The target is the small subunit of the glycerol dehydratase reactivation factor from Brachyspira.

Target sequence: MDIPSIIIYDLGNTDSKLMDQVLYGIEEEGIPYIFEKKEIGEYRDVKEASYKAAVASQLSVGVAADNEYIAVHYANLDENTPLFFYPVKSMNIQNMRSVGANSARLVKGIYFILND

Starting binder sequence: SRAQRLENVFAPMFVLVDKLVEVLANGGDEEKIKEIFEKAKRNVESARKYGFSEKEIEEQLDIFRKLFELKASGKDKEYFKLFEDYVKFYANN

Structure prediction before any mutation:
Amino acid sequence: MDIPSIIIYDLGNTDSKLMDQVLYGIEEEGIPYIFEKKEIGEYRDVKEASYKAAVASQLSVGVAADNEYIAVHYANLDENTPLFFYPVKSMNIQNMRSVGANSARLVKGIYFILND
Amino acid sequence: SRAQRLENVFAPMFVLVDKLVEVLANGGDEEKIKEIFEKAKRNVESARKYGFSEKEIEEQLDIFRKLFELKASGKDKEYFKLFEDYVKFYANN
Repeated sequence: MDIPSIIIYDLGNTDSKLMDQVLYGIEEEGIPYIFEKKEIGEYRDVKEASYKAAVASQLSVGVAADNEYIAVHYANLDENTPLFFYPVKSMNIQNMRSVGANSARLVKGIYFILND
Repeated sequence: SRAQRLENVFAPMFVLVDKLVEVLANGGDEEKIKEIFEKAKRNVESARKYGFSEKEIEEQLDIFRKLFELKASGKDKEYFKLFEDYVKFYANN
């Protein structure tokens, strides 16, 4: 039996240092995750990929990133309406870590870290 | 924006609604129910610390009460529509 986990899809051409921060943020909040690197073109965009990750996740939370965007999705939302959707070029180490932490806080049902 | 900050405080309540419906469907484990309401209380307390008024907080809680009623009643279309509208409204304002 697999451990219920947040699922994260890396769609390729991503900054591995920033992606590591997402994983660290989830780890700091104590929620299991499964990280999968997907083939280029397997998904239309991060909205689709994060939605599919959320549906596949037993915790109903999915994350996806490519070179342009990162999205956090929840299985009960419409595919085109991710909970969070950010341009990667606007992100730094701290923001990306908070994306991870907030994905885990979503699983827990507790308020998000607000970065000023 | 202020709307986005309020949504970020309360959006995790959506998960608590889903968990509450599930717990009640599976026998209503009182300790799990208590844990859910304690988390909801933490979210409300966080909103107060961020300076949101009791009126703003109650309006948010009313939305999540309605989401619970819709999901618990099996009104899935209305449930998804209300949640979608919530996310779209606060993401765009």

All structures and effects described here come from comparing computed models, not from measurements.

Trial 1 makes the binder edits V9I and F80K. V9, on helix 1, only grazes target Y111 and L114, while F80, on helix 4, rests against target N76. Predicted binding is stronger, and this variant becomes the parent, the design that further edits build on. I9 now packs against Y111, K80 has no stable contact, and binder E84 gains a hydrogen bond to the backbone of target D78. The longer isoleucine may reach the aromatic ring more easily, though either edit could be responsible.

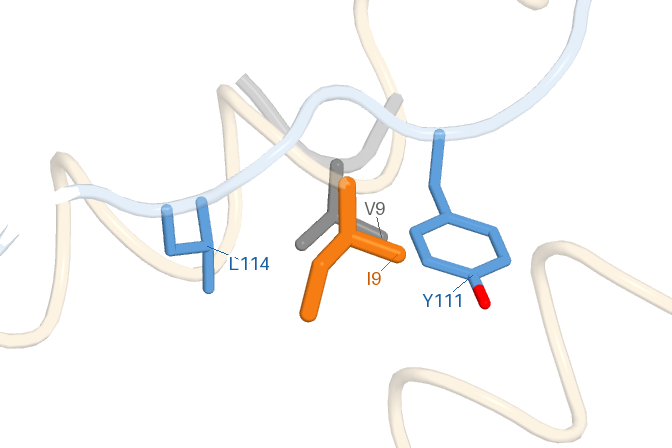
V9I beside target Y111 and L114, with the old side chain in gray, the new one in orange and target residues in blue. Each close-up shows one of several predicted models, with close polar atoms joined by dashes; the text goes by what most predictions agree on, which may be fewer bonds.

Trial 2 combines V15I and V87M. In the parent, V15 on helix 1 sits among target Y74, L106 and G109, and V87 on helix 4 meets target L77, T81 and L83. The pair ranks worse and is dropped. I15 loses G109, M87 keeps only L83, and binder F83 loses its packing against target Y74 and N76. One or both larger side chains probably hold the surfaces apart.

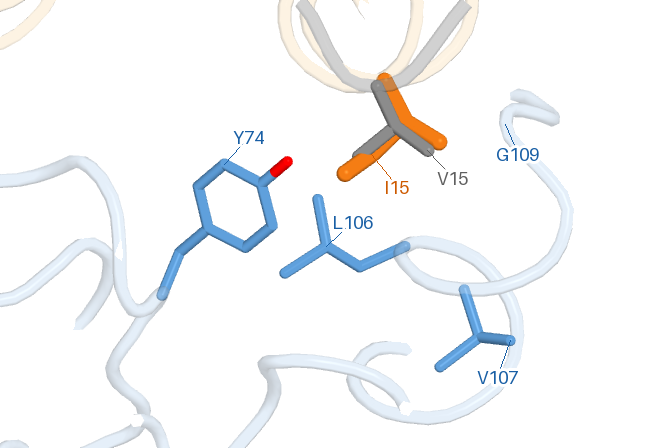
V15I with target Y74, L106, V107 and G109.

Trial 3 tests P12I, at a helix 1 proline that lies against the target loop from G109 to F112. The edit is expected to reduce affinity sharply, so the parent stays. The variant has no reliable binding pose from which to read contacts. A likely explanation is that the compact proline ring fits this loop where a branched side chain cannot.

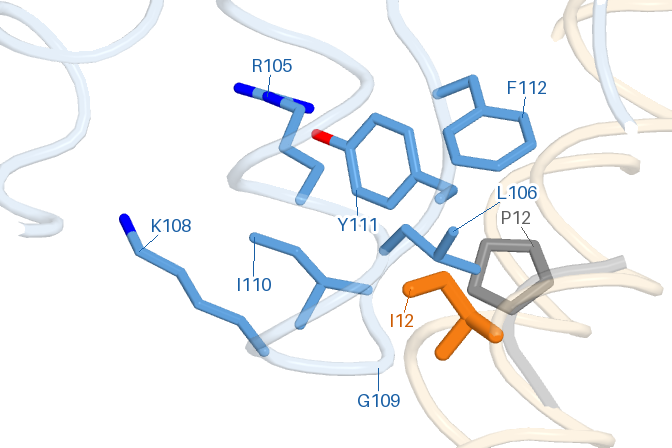
P12I, overlaid on the parent's pose, with target R105, L106 and K108 through F112.

Trial 4 pairs P12L, at the same proline, with K39D. K39, on helix 2, hydrogen bonds to the backbone of target K108 and touches I110. The combination is computed to be highly unfavorable and is discarded. The binder again cannot be placed with confidence. Leucine may crowd the loop, and aspartate cannot donate lysine's hydrogen bond, but the two effects are not separated.

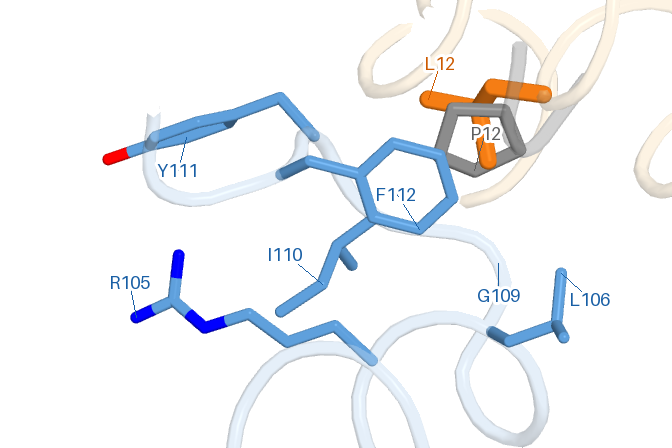
P12L with target R105, L106 and G109 through F112.

Trial 5 introduces N43Y and K88T. N43, on helix 2, hydrogen bonds to the backbone of target G109 and Y111 and packs against I110 and Y111; binder K88 touches target T81. The modelled interaction gets weaker, and neither edit is kept. Y43 retains the bond to G109 but not to Y111, T88 hardly reaches T81, and binder N8 loses its hold on target F112. The bulky ring may shift how the target loop sits, although the shorter residue at 88 could also contribute.

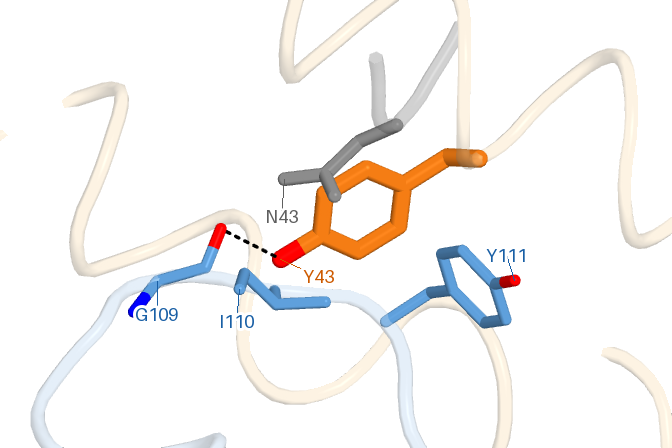
N43Y with target G109, I110 and Y111.

Trial 6 makes K39Q and N43F, changing the helix 2 residues that bond to the target backbone at K108, G109 and Y111. Predicted binding is far weaker, and the parent is retained. No dependable pose emerges. Phenylalanine adds bulk with no side-chain hydrogen bonding, and glutamine removes a positive charge, so either could unsettle the fit against the loop.

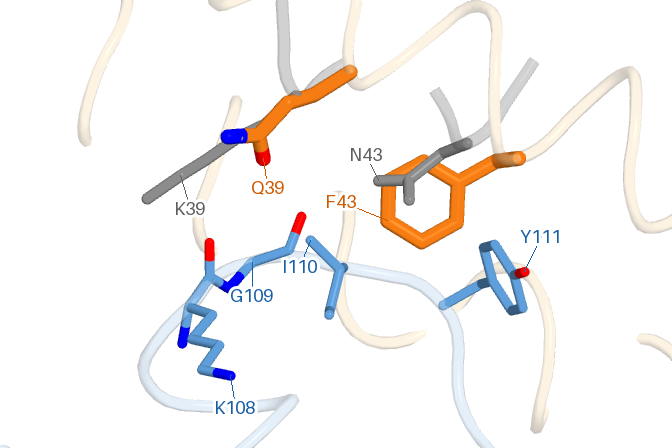
N43F and K39Q with target K108, G109, I110 and Y111.

Trial 7 combines D18S and E84D. D18, on helix 1, hydrogen bonds to target Y74 and N76. E84, on helix 4, bonds to the backbone of target D78 while lying near its like charge. The variant ranks far worse and is set aside. Its placement is uncertain, but serine may be unable to replace the bonds of D18, and D84 may keep the repulsion while falling short of the backbone.

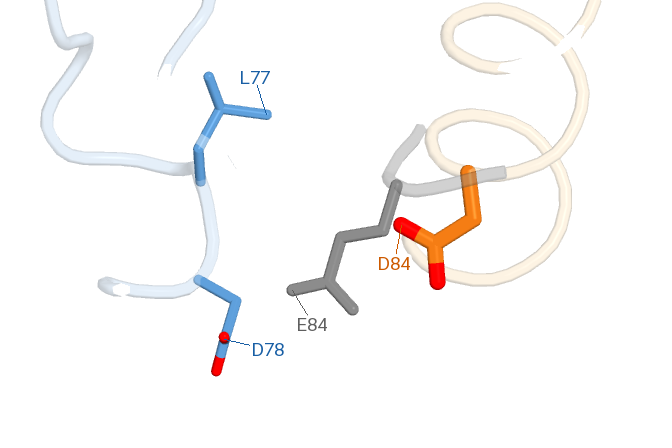
E84D, overlaid on the parent's pose, with target L77 and D78.

Trial 8 makes R5K and N8E, early in helix 1. R5 forms a salt bridge with target D116 and touches L114. N8 lies against target F112 and L114, with a backbone-to-backbone hydrogen bond to F112. Together the edits are expected to reduce affinity greatly, and they are not carried forward. With no trustworthy pose, the cause is open: lysine may be a poorer partner for D116, or the added negative charge may be unwelcome nearby.

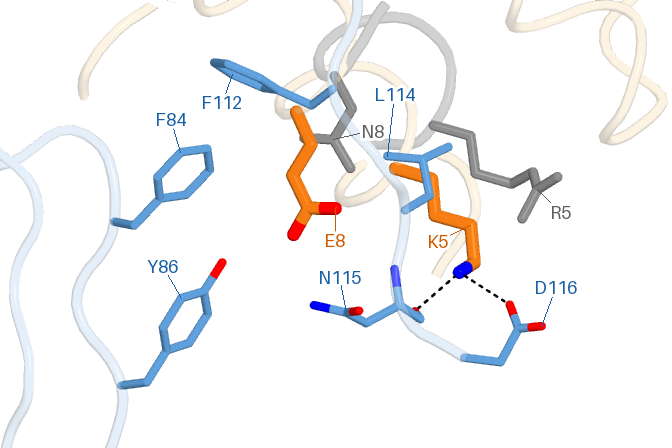
N8E and R5K with target F84, Y86, F112, L114, N115 and D116.

Trial 9 tries D18G with E84D, again replacing the partner of target Y74 and N76 and the partner of target D78. The modelled interaction gets much weaker, leaving the parent in place. No pose is reliable here either. Glycine removes the bonding side chain and tends to loosen helices, but because trial 7 also contains E84D, the loss cannot be assigned to position 18 alone.

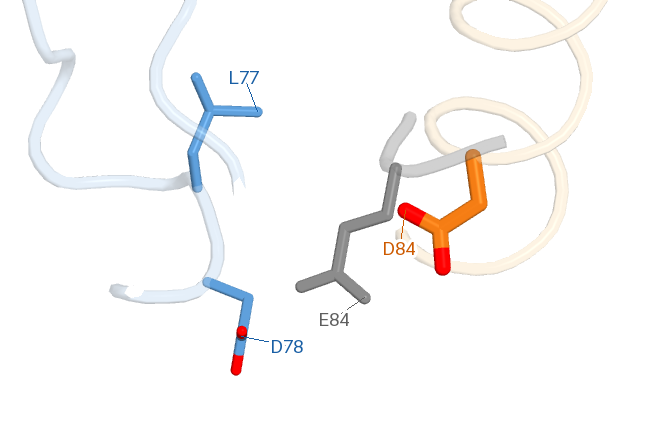
E84D near target L77 and D78, with the variant superimposed on the parent's pose.

Trial 10 is the single edit F83M, on helix 4, where the phenylalanine packs against target Y74, N76 and L77. Predicted binding is much stronger, and the variant becomes the parent. M83 touches the same residues, so its contacts alone do not explain the gain. Elsewhere, binder Y79 gains a hydrogen bond to target N76, binder I9 and K39 add packing against target L114 and K108 respectively, and binder V15 loses target G109. Flexible methionine may let the whole binder settle better than the rigid ring does.

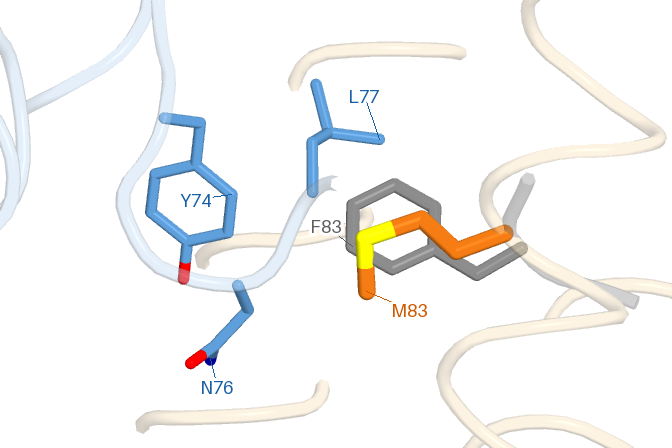
F83M with target Y74, N76 and L77.

Trial 11 combines S46Q and E84T. S46, on helix 2, touches target Y111, and E84 still sits close to the negative charge of target D78. The pair is computed to be favorable, and both edits join the parent. Q46 reaches target L114 as well as Y111. T84 keeps the backbone bond to D78 and adds target T81, while binder K80 now meets target N76 and L77. Relief of charge repulsion and the longer reach of glutamine are both plausible causes, and neither is tested alone.

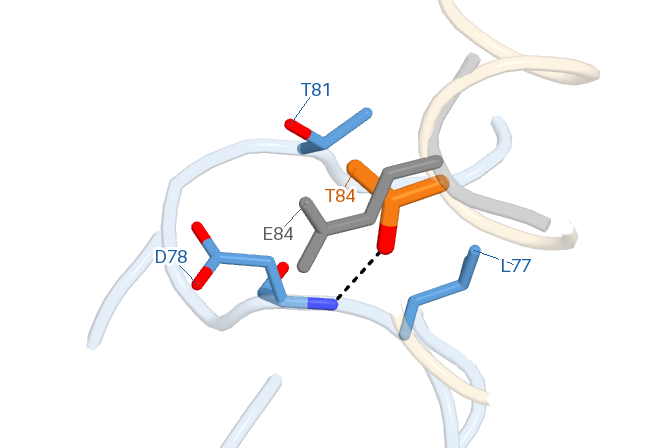
E84T with target L77, D78 and T81.

Trial 12 tests N8E by itself. In this parent, N8 packs against target F112 and shares a backbone hydrogen bond with it. Predicted binding is essentially unchanged, and the edit is not adopted. E8 preserves these contacts and also touches target L114, as suits a bond that needs no particular side chain. This points to R5K, or the combination, as the problem in trial 8, although the parent has changed since then.

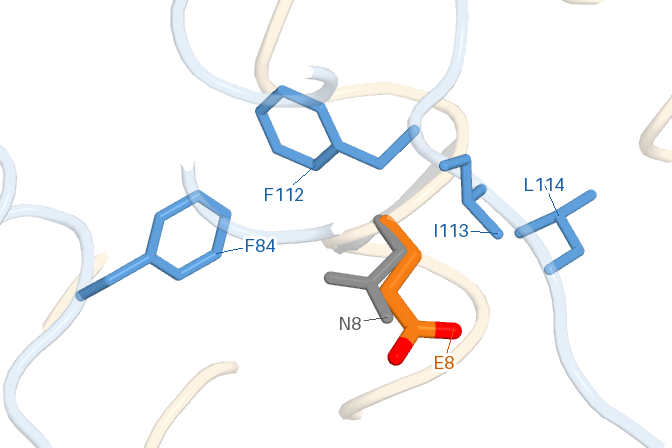
N8E with target F84, F112, I113 and L114.

Trial 13 makes Y50V. Y50, on helix 2, lies against target L114 and D116 and hydrogen bonds to D116. The variant ranks about level with the parent, which stays. V50 makes no lasting contact, and binder Q46 loses L114. These interactions apparently add little, perhaps because they lie at the edge of the interface.

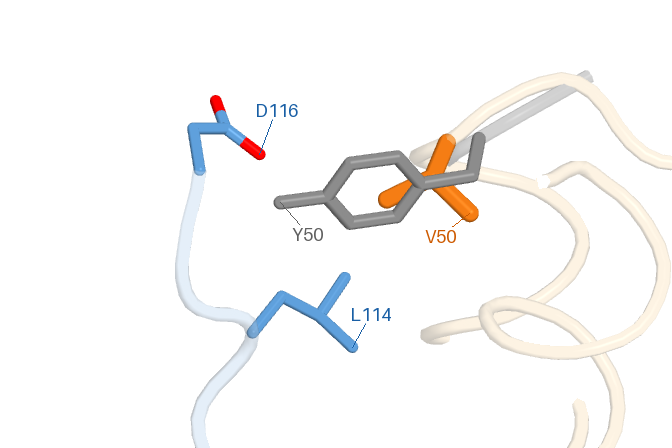
Y50V with target L114 and D116.

Trial 14 makes N43T, replacing the asparagine that bonds to the backbone of target G109 and Y111. The edit is computed to be roughly neutral, and the parent keeps N43. T43 has no consistent contact with the target, while binder R5 and V15 regain packing against target L114 and G109 respectively. The asparagine's bonds therefore seem dispensable, and any harm from the aromatic residues in trials 5 and 6 more likely comes from their size.

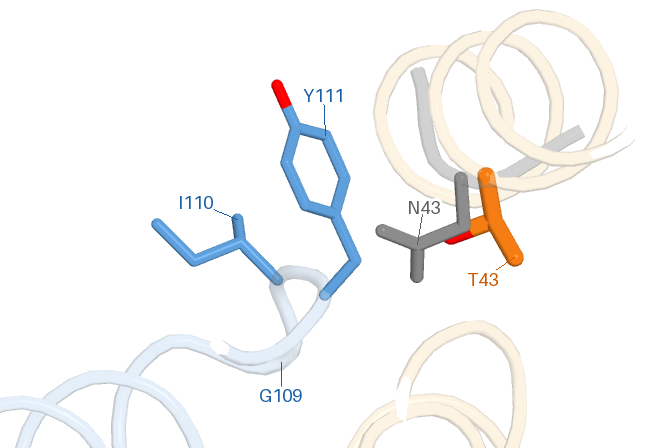
N43T with target G109, I110 and Y111.

Trial 15 pairs N8E with M83K. N8 contacts target F112, and M83 lies against target Y74, N76 and L77. The edits are expected to reduce affinity and are dropped. E8 behaves as in trial 12, but K83 keeps only N76, and binder K80 loses N76 and L77. Since N8E alone is neutral, M83K is the likely cause: a charged tip is a poor match for tyrosine and leucine surfaces.

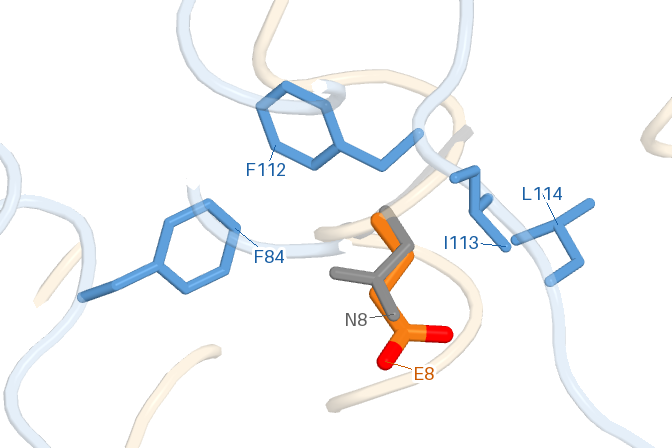
N8E beside target F84 and F112 through L114.

Trial 16 combines L16A and N43T. L16, on helix 1, rests on target G109, and N43 bonds to the same loop. The modelled interaction gets weaker, so the parent stands. Neither A16 nor T43 stays in contact with the target. Because N43T alone is tolerated, the loss probably reflects the missing leucine packing, either by itself or together with the missing asparagine.

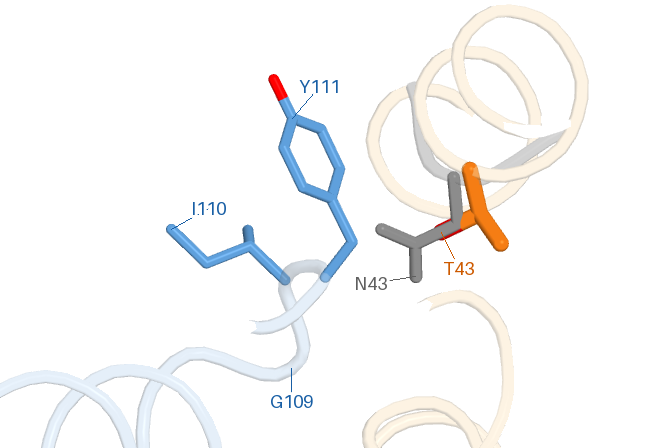
N43T next to the target loop residues G109, I110 and Y111.

The best design overall is the one from trial 11, carrying V9I, S46Q, F80K, F83M and E84T. Its predicted binding is far stronger than that of the starting binder, and its interface is modelled with confidence.

Final binder sequence: SRAQRLENIFAPMFVLVDKLVEVLANGGDEEKIKEIFEKAKRNVEQARKYGFSEKEIEEQLDIFRKLFELKASGKDKEYKKLMTDYVKFYANN

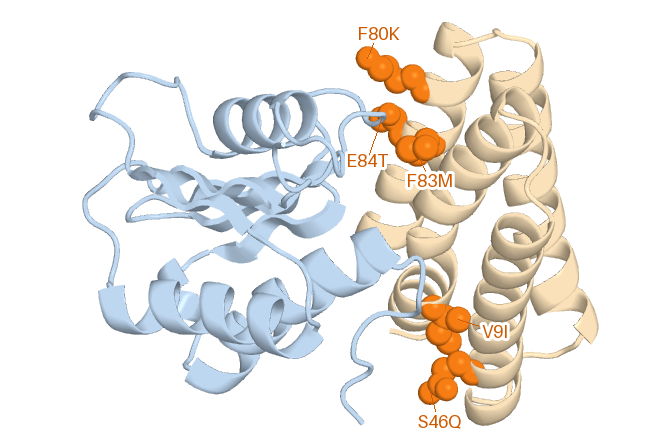
The final complex, with the target in pale blue, the binder in pale orange and side chains that differ from the start as orange spheres.

The predictions favor a binder that fits closely against the target loop from G109 to F112 and the patch around Y74, N76 and L77. At the loop, they favor a compact proline at binder position 12 and a leucine at 16, while 43 accepts asparagine or threonine. At the patch, the clearest preference is for flexible, uncharged methionine at 83 over phenylalanine or lysine. Evidence from paired edits is less certain, but supports valines at 15 and 87, a neutral threonine at 84 beside target D78, an aspartate at 18 bonding to target Y74 and N76, a lysine at 39 bonding to the target K108 backbone, and an arginine at 5 facing target D116. Binder positions 8 and 50 each tolerate the single edit tried. The changes to avoid are replacing P12 with a larger aliphatic residue, putting lysine at 83 and, more tentatively, adding bulk at 15, 43 or 87, trimming 16 or 18, or placing aspartate at 39 or 84.